Designing a minibinder against a Chloroflexota antitoxin

The surface to be covered on this antitoxin from Chloroflexota runs along a helix of mixed charged and nonpolar residues, through a loop, across a shorter helix and into another loop. The binder is a three-helix miniprotein of 76 residues. None of the binders here has been made or tested, so every structure and every effect on binding is a prediction.

Target sequence: MTTIYPILPISDLRYKTKEILNQVGDEPVVLTQRGRATAVLINFDTYNEMVRRLQALEEIRDEAIMLLAQANAQKLEFVDIDALAELYQEQLGEVLPTAHPA

Starting binder: SDEEFEKALKTFKIKLHEKIKNMPTKELLQAYAKFLEIYDDLLKDPGATERAIKGVKASVDVYEDVLYDHYEEENQ

Modelled complex:
């Protein structure tokens, strides 16, 4: 996904420090050097939330991958997601794809 | 049209989130694992349409959001 944030030359940081810090409270700011993006300023709490989410999703994905591998290795029946197929078809007009063993 | 499909994706994600937000975490993990498998298979399938990939990706994203919320609730 591409998000467009305010873009300022790094020299503005020297002359507009308070203004830029206030702006960062609302959205990230991209700093450029010689016309090239070199850094991003991000609100501190936003950064911590991003890191926490990445770490949590890593654990969640590892757990899900282990469940899938265990089910495949034991030839257990996969979870039936047919209840979601109706919503998928109704909202998207598409048939929910199914996984196929290789 | 592609614009209508993108709007349908947004609506689908909202409705799916409401449908699954209170499911037990174990059931969410099992369904999420299945959607990850389906998504991986679609990315390897040269016959897969962009709409099929986007629909499954939307499902994956919703499960991740709900699972993250459950993990945050458990840690508070």
């Amino acid at each position: 996904m591409t998000t467009i944030y305010p873009i300022l030359p790094i020299s503005d940081l020297r002359y507009k420090t308070k203004e830029i810090l206030n702006q960062v409270g609302d959205e990230p700011v991209v700093l450029t050097q010689r016309g090239r993006a070199t850094a991003v300023l991000i609100n501190f709490d936003t950064y911590n939330e991003m890191v926490r989410r990445l770490q949590a999703l890593e654990e969640i994905r590892d757990e899900a991958i282990m469940l899938l591998a265990q089910a495949n290795a034991q030839k257990l029946e996969f979870v039936d997601i047919d209840a979601l197929a109706e919503l998928y078809q109704e909202q998207l007009g598409e048939v929910l794809p199914t996984a196929h063993p290789a | 049209s592609d614009e209508e499909f993108e709007k349908a994706l947004k609506t689908f994600k909202i409705k799916l989130h409401e449908k699954i937000k209170n499911m037990p975490t174990k059931e969410l993990l099992q369904a999420y694992a299945k959607f990850l498998e389906i998504y991986d298979d679609l990315l390897k399938d040269p016959g897969a349409t962009e709409r099929a990939i986007k629909g499954v990706k939307a499902s994956v994203d919703v499960y991740e959001d709900v699972l993250y919320d459950h993990y945050e609730e458990e840690n508070q």

Each trial mutates the incumbent, the best design so far, and is compared with it. Mutations always refer to the binder.

1. True or false: the variant with L42M and D65W binds less tightly than the incumbent. True, it is predicted to bind less tightly. In the starting binder, L42 on helix 2 rests against target P97, and D65 on helix 3 forms a salt bridge with target R53. Tryptophan cannot keep that charge pairing, a plausible cost, but the variant cannot be placed reliably on the target and neither mutation is isolated. Both are dropped.

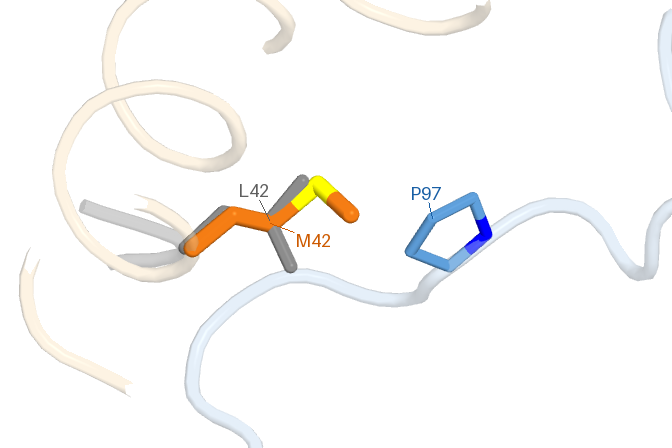
L42M is shown beside target P97, with the old side chain in gray, the new one in orange and the target in blue. Dashes in these pictures mark polar contacts in a single prediction; the description keeps to bonds found in a majority of the models.

2. What's the binding verdict on F35D, D41Q and L42V? Very unfavorable: predicted binding is far weaker. Binder F35, on helix 2, lies among target I81, L84 and L96, while D41 grazes target A99 and L42 meets target P97. The variant has no dependable pose. Putting a charged aspartate among nonpolar side chains is a likely problem, though the other mutations may contribute.

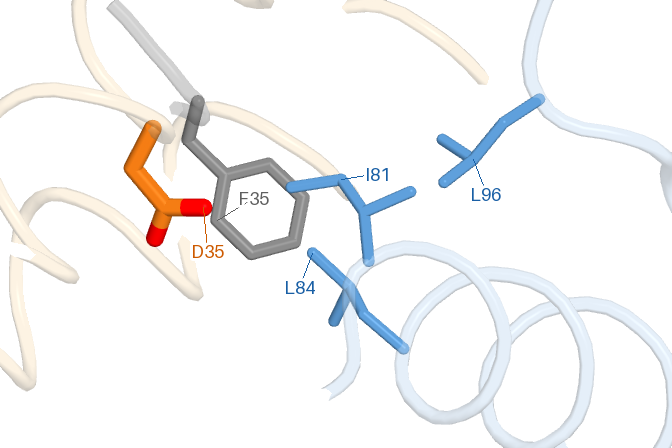
F35D is shown with target I81, L84 and L96.

3. Briefly, what does R51W do to binding? It impairs predicted binding. The arginine on helix 3 only brushes target Y88 and E94, whereas the tryptophan settles against target H100. The binder also shifts, so that its F5 and L9 leave target L92 and its K15 leaves target L87. The local gain seems to come at the expense of helix 1.

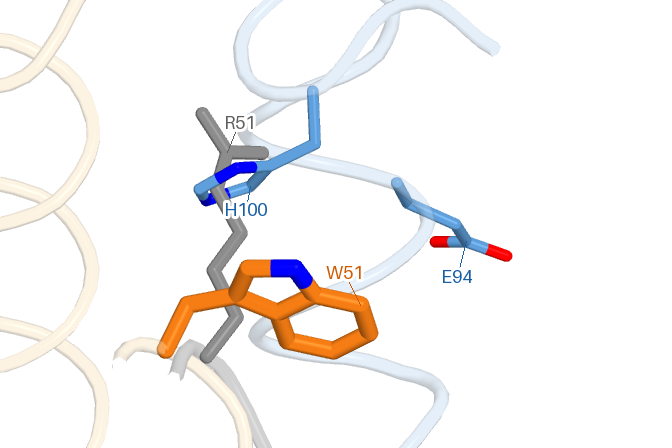
R51W is shown with target E94 and H100.

4. Where does the L42F variant land relative to the incumbent? Below it in predicted binding. Phenylalanine touches target P97 just as leucine does, but nearby binder I38 loses its own contact with that proline. The larger, stiffer ring may crowd a surface that these side chains otherwise share.

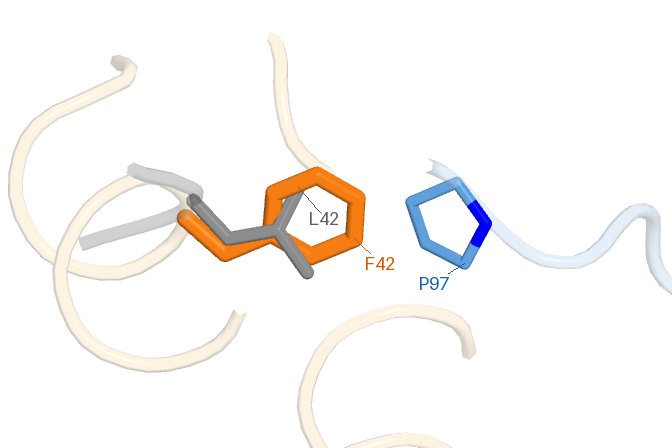
L42F is shown with target P97.

5. Would the variant with A8H, L16A and A33Q bind less well than the incumbent? Yes, far less well in the prediction. Binder A8 skims target Q91 and L92, L16 lies against target L84 and L87, and A33 faces target A64. Shortening the leucine removes nonpolar surface, while enlarging either alanine demands room. With no reliable pose for the variant, this trial cannot separate those effects.

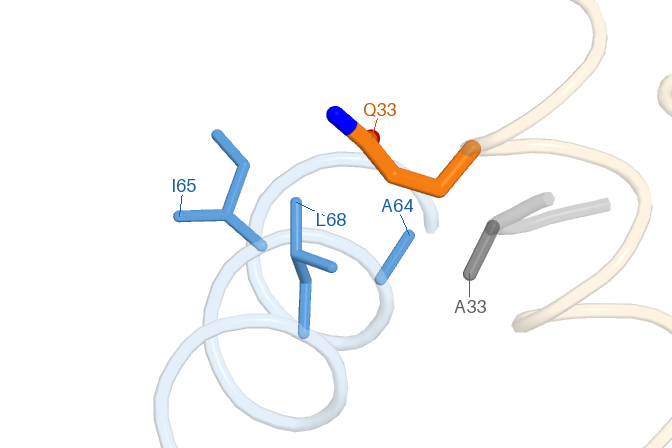
A33Q is shown with target A64, I65 and L68.

6. Would you expect L16Q, F35Y and Y71L to destabilise the complex? Yes, it is predicted to be greatly destabilised. Binder L16 and F35 share the nonpolar patch around target L84, and binder Y71 covers target I60. The new contacts cannot be modelled with confidence. Glutamine's amide and tyrosine's hydroxyl may be costly to bury without hydrogen-bond partners, though losing the ring at binder position 71 could also matter.

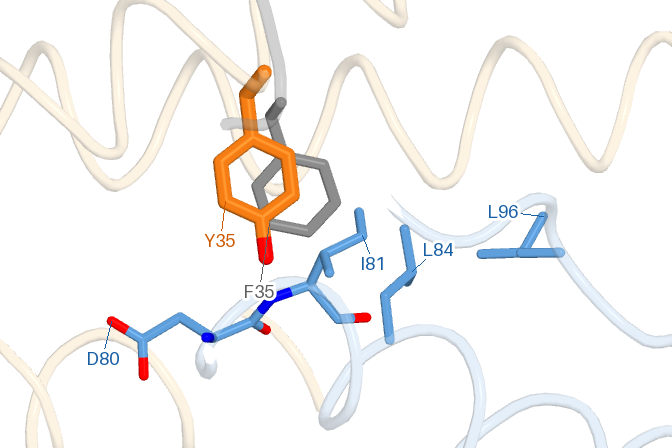
F35Y is shown with target D80, I81, L84 and L96.

7. True or false: A33Q alone makes the binder hold less tightly than the incumbent. True, far less tightly by prediction. The alanine on helix 2 sits directly against target A64, and with glutamine no trustworthy pose emerges. Facing alanines let helices approach closely, so the longer, polar side chain probably does not fit. This mutation could account for trial 5 by itself, although that does not clear its companions there.

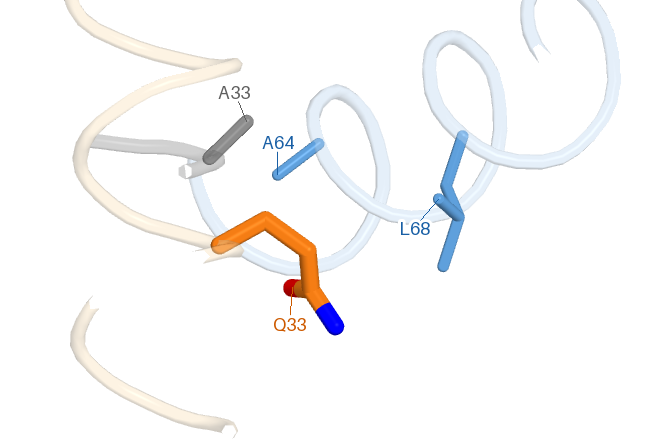
A33Q is shown with target A64 and L68.

8. What's the binding verdict on S59M? Favorable: predicted binding is stronger. The serine on helix 3 hardly reaches target Y88, whereas methionine lies against it. A flexible, sulfur-containing side chain suits an aromatic neighbor, and the added packing apparently outweighs the loss of hydrogen bonds from binder Y32 to target R61 and from the backbone of binder V56 to target Y88. S59M joins the incumbent.

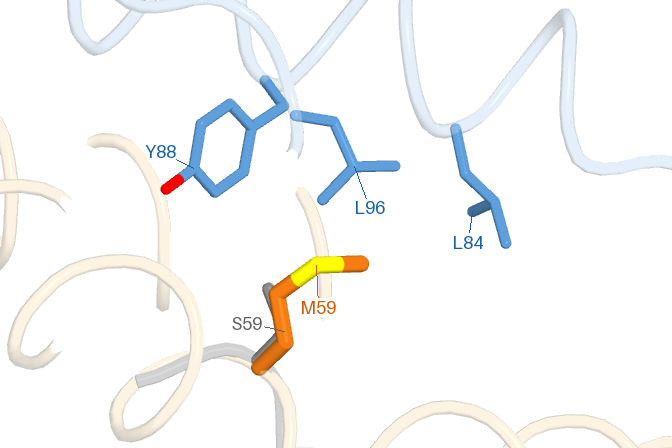
S59M is shown with target L84, Y88 and L96.

9. Briefly, what does E3A do to binding? It has essentially no predicted effect. Neither glutamate nor alanine at this position, near the start of helix 1, keeps any lasting contact with the target. The incumbent is unchanged.

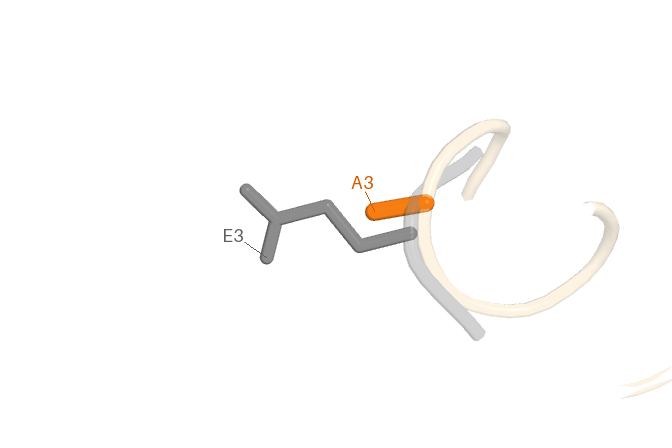
E3A is shown, with no target residue near enough to draw.

10. Where does the variant with E3A, E50K and H70R land relative to the incumbent? Above it in predicted binding. None of these positions, on helices 1 and 3, touches the target steadily before or after. Elsewhere, binder E27 gains contact with target V79 and binder Y71 with target E59. The binder's more positive charge might suit a target that is acidic overall, but direct contacts do not explain the result. All three mutations are carried forward.

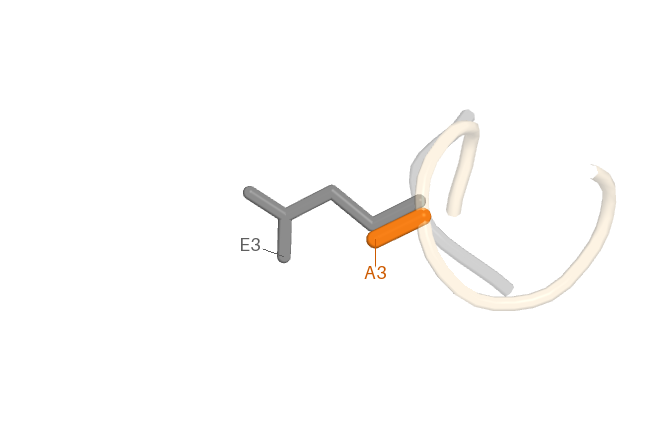
E3A is shown, with no target residue within drawing range.

11. Would the variant with F12M and E27S bind less well than the incumbent? No, it is predicted to bind better. On helix 1, methionine keeps phenylalanine's contacts with target Y88, Q91 and L92, giving up L87. On helix 2, glutamate's contact with target V79 gives way to a serine that touches target F78 and hydrogen-bonds to its backbone, a natural role for a short hydroxyl side chain beside a loop. Binder D41 also gains a hydrogen bond to the backbone of target H100, while binder F35 loses target I81. Neither mutation can take sole credit, and both are kept.

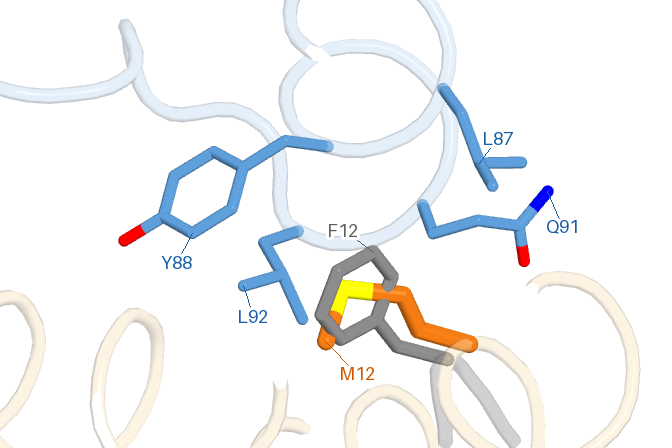
F12M is shown with target L87, Y88, Q91 and L92.

12. Would you expect F5L and Y32A to destabilise the complex? Yes, the predicted destabilisation is large. Binder F5 rests on target L92, which leucine scarcely reaches. Binder Y32 spans target I60, R61 and A64, and alanine holds none of them. Both mutations remove aromatic surface, and new contacts elsewhere, such as binder M23 with target V79, apparently cannot compensate.

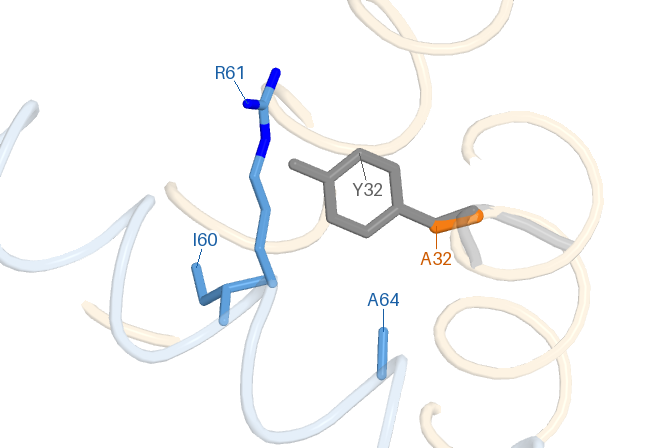
Y32A is shown with target I60, R61 and A64.

13. True or false: the variant with K19A, S27R and Y71P binds less tightly than the incumbent. True, its predicted binding is weaker. Binder K19 leans on target L84, S27 bonds to the backbone of target F78, and Y71 covers target A56, E59 and I60 while hydrogen-bonding to E59. None of the replacements keeps a steady contact. Proline, lacking a backbone amide hydrogen, may also disturb the end of helix 3.

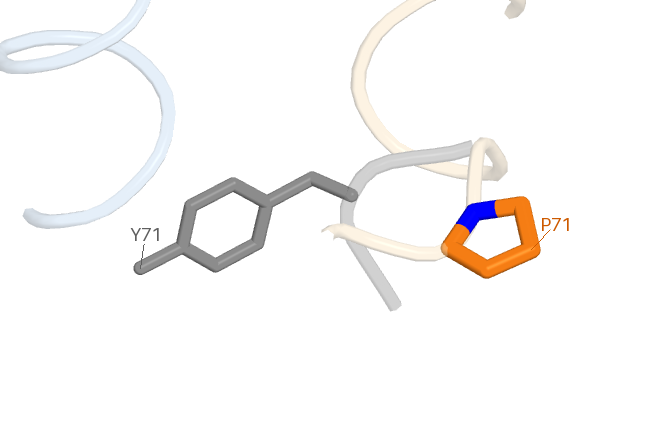
Y71P is shown with the old binder laid onto the new pose and no target residue close enough to draw.

14. What's the binding verdict on A8I and I20E? Unfavorable: binding is predicted to weaken. Isoleucine at binder position 8 turns a glancing contact with target L92 into a full one, but binder F5 loses that leucine and binder M12 loses target Y88. Glutamate at binder position 20 gives up a faint contact with target L84. The added bulk may displace its neighbors on helix 1, or the charge may unsettle the binder's own packing.

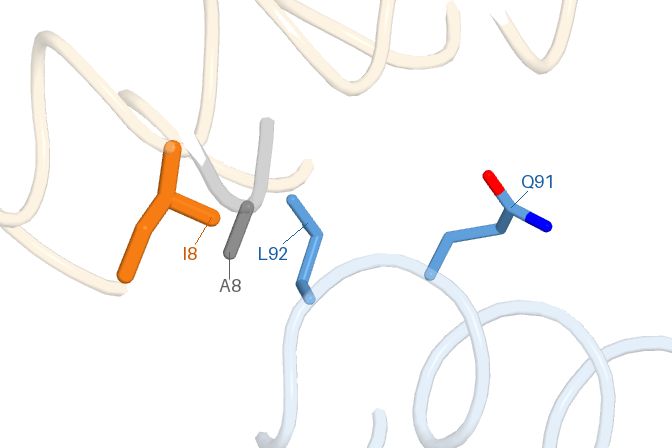
A8I is shown with target Q91 and L92.

15. Briefly, what do A31G, K34Y and E37Y do to binding? They sharply impair predicted binding. All lie on helix 2. Glycine loosens alanine's contact with target V79 and generally makes a helix less stable. Binder K34 touches target L68 and I81 and pairs with target E77, whereas tyrosine meets L76 and I81 without the salt bridge. E37Y trades target L68 for A99. Any of these changes could contribute.

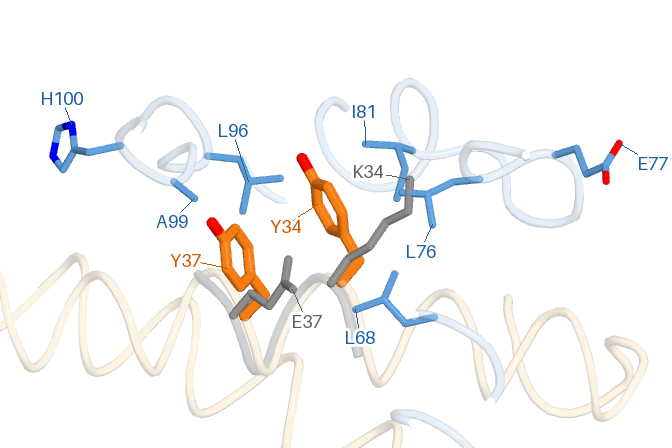
K34Y and E37Y are shown with target residues including L68, L76, E77, I81 and A99.

16. Where does the L29W variant land relative to the incumbent? Far below it in predicted binding. Tryptophan keeps leucine's contacts with target E63, A64 and L67 and adds I60. Next door, however, binder Q30 loses its hydrogen bonds to the backbone of target L76, F78 and V79. The bulky ring probably disturbs the fit between helix 2 and that loop, which shows why a mutation's neighbors need checking too.

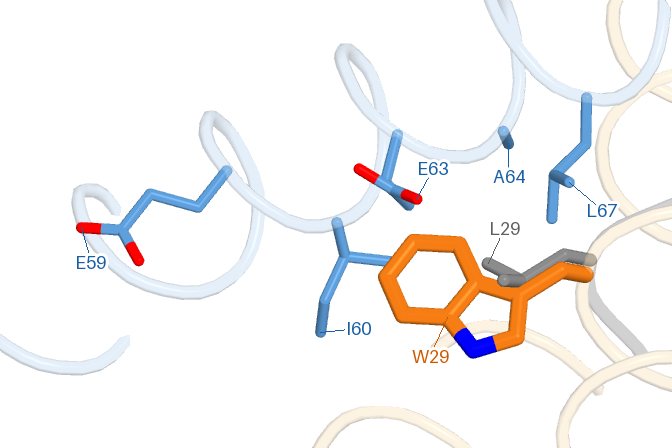
L29W is shown with target E59, I60, E63, A64 and L67.

17. Would the variant with K19Q, L29I and Y68G bind less well than the incumbent? Yes, it is expected to bind far less well. Glutamine only grazes target L84, where lysine rests. Isoleucine keeps target A64 but misses E63 and L67. Glycine gives up tyrosine's hydrogen bond to target E49 and its packing against R53 and A56. Binder K26 and S27 also part from target F78, so the damage is widespread and cannot be assigned to one mutation.

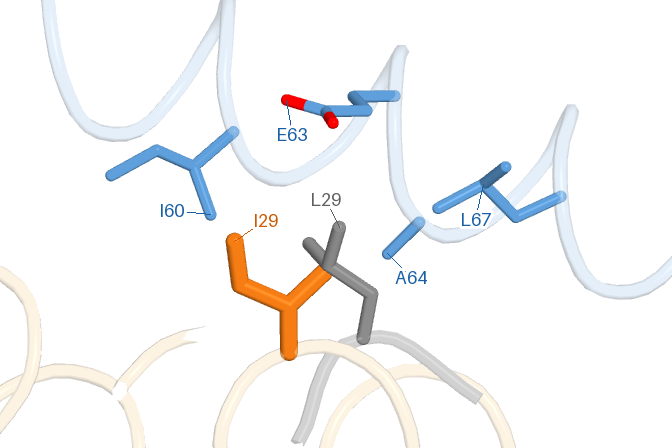
L29I is shown with target I60, E63, A64 and L67.

The best design is the one from trial 11, carrying E3A, F12M, E27S, E50K, S59M and H70R. Its interface is modelled with confidence, and it is predicted to bind far better than the starting design.

Final binder: SDAEFEKALKTMKIKLHEKIKNMPTKSLLQAYAKFLEIYDDLLKDPGATKRAIKGVKAMVDVYEDVLYDRYEEENQ

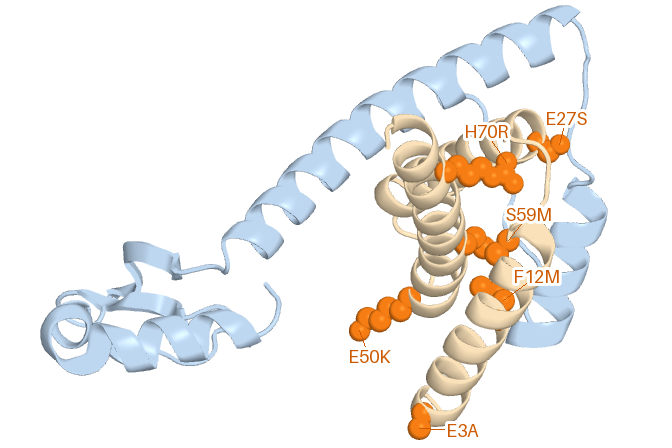
The final complex is shown with the target in pale blue, the binder in pale orange and the side chains that differ from the start as orange spheres.

What does this target want from a binder? Along its long helix, the predictions favor closely matched sizes on binder helix 2: a small alanine at 33 opposite target A64, a leucine at 29 and probably an aromatic ring at 32. The clearest warnings are A33Q and L29W, each very damaging alone. Helix 3 extends this interface, with binder D65 pairing with target R53 and binder Y68 and Y71 hydrogen-bonding to target E49 and E59, although the evidence for these comes from combined mutations.

Around target L84, L87, Y88, L92, L96 and P97, the predictions favor nonpolar cover from binder F5, M12, L16, F35, I38, L42 and M59. Single mutations support methionine over serine at 59 and leucine over phenylalanine at 42. Variants that include more polar residues at binder 16 or 35 fare badly.

At the target loop from L76 to V79, the favored design supplies polar partners: binder S27 and Q30 for the backbone, and binder K34 for the charge of target E77. A less negative binder surface away from the interface may help as well. Overall, the predictions favor filling gaps while keeping those partners in place, and they disfavor stripping aromatic contacts or adding bulk that costs a neighbor its hold.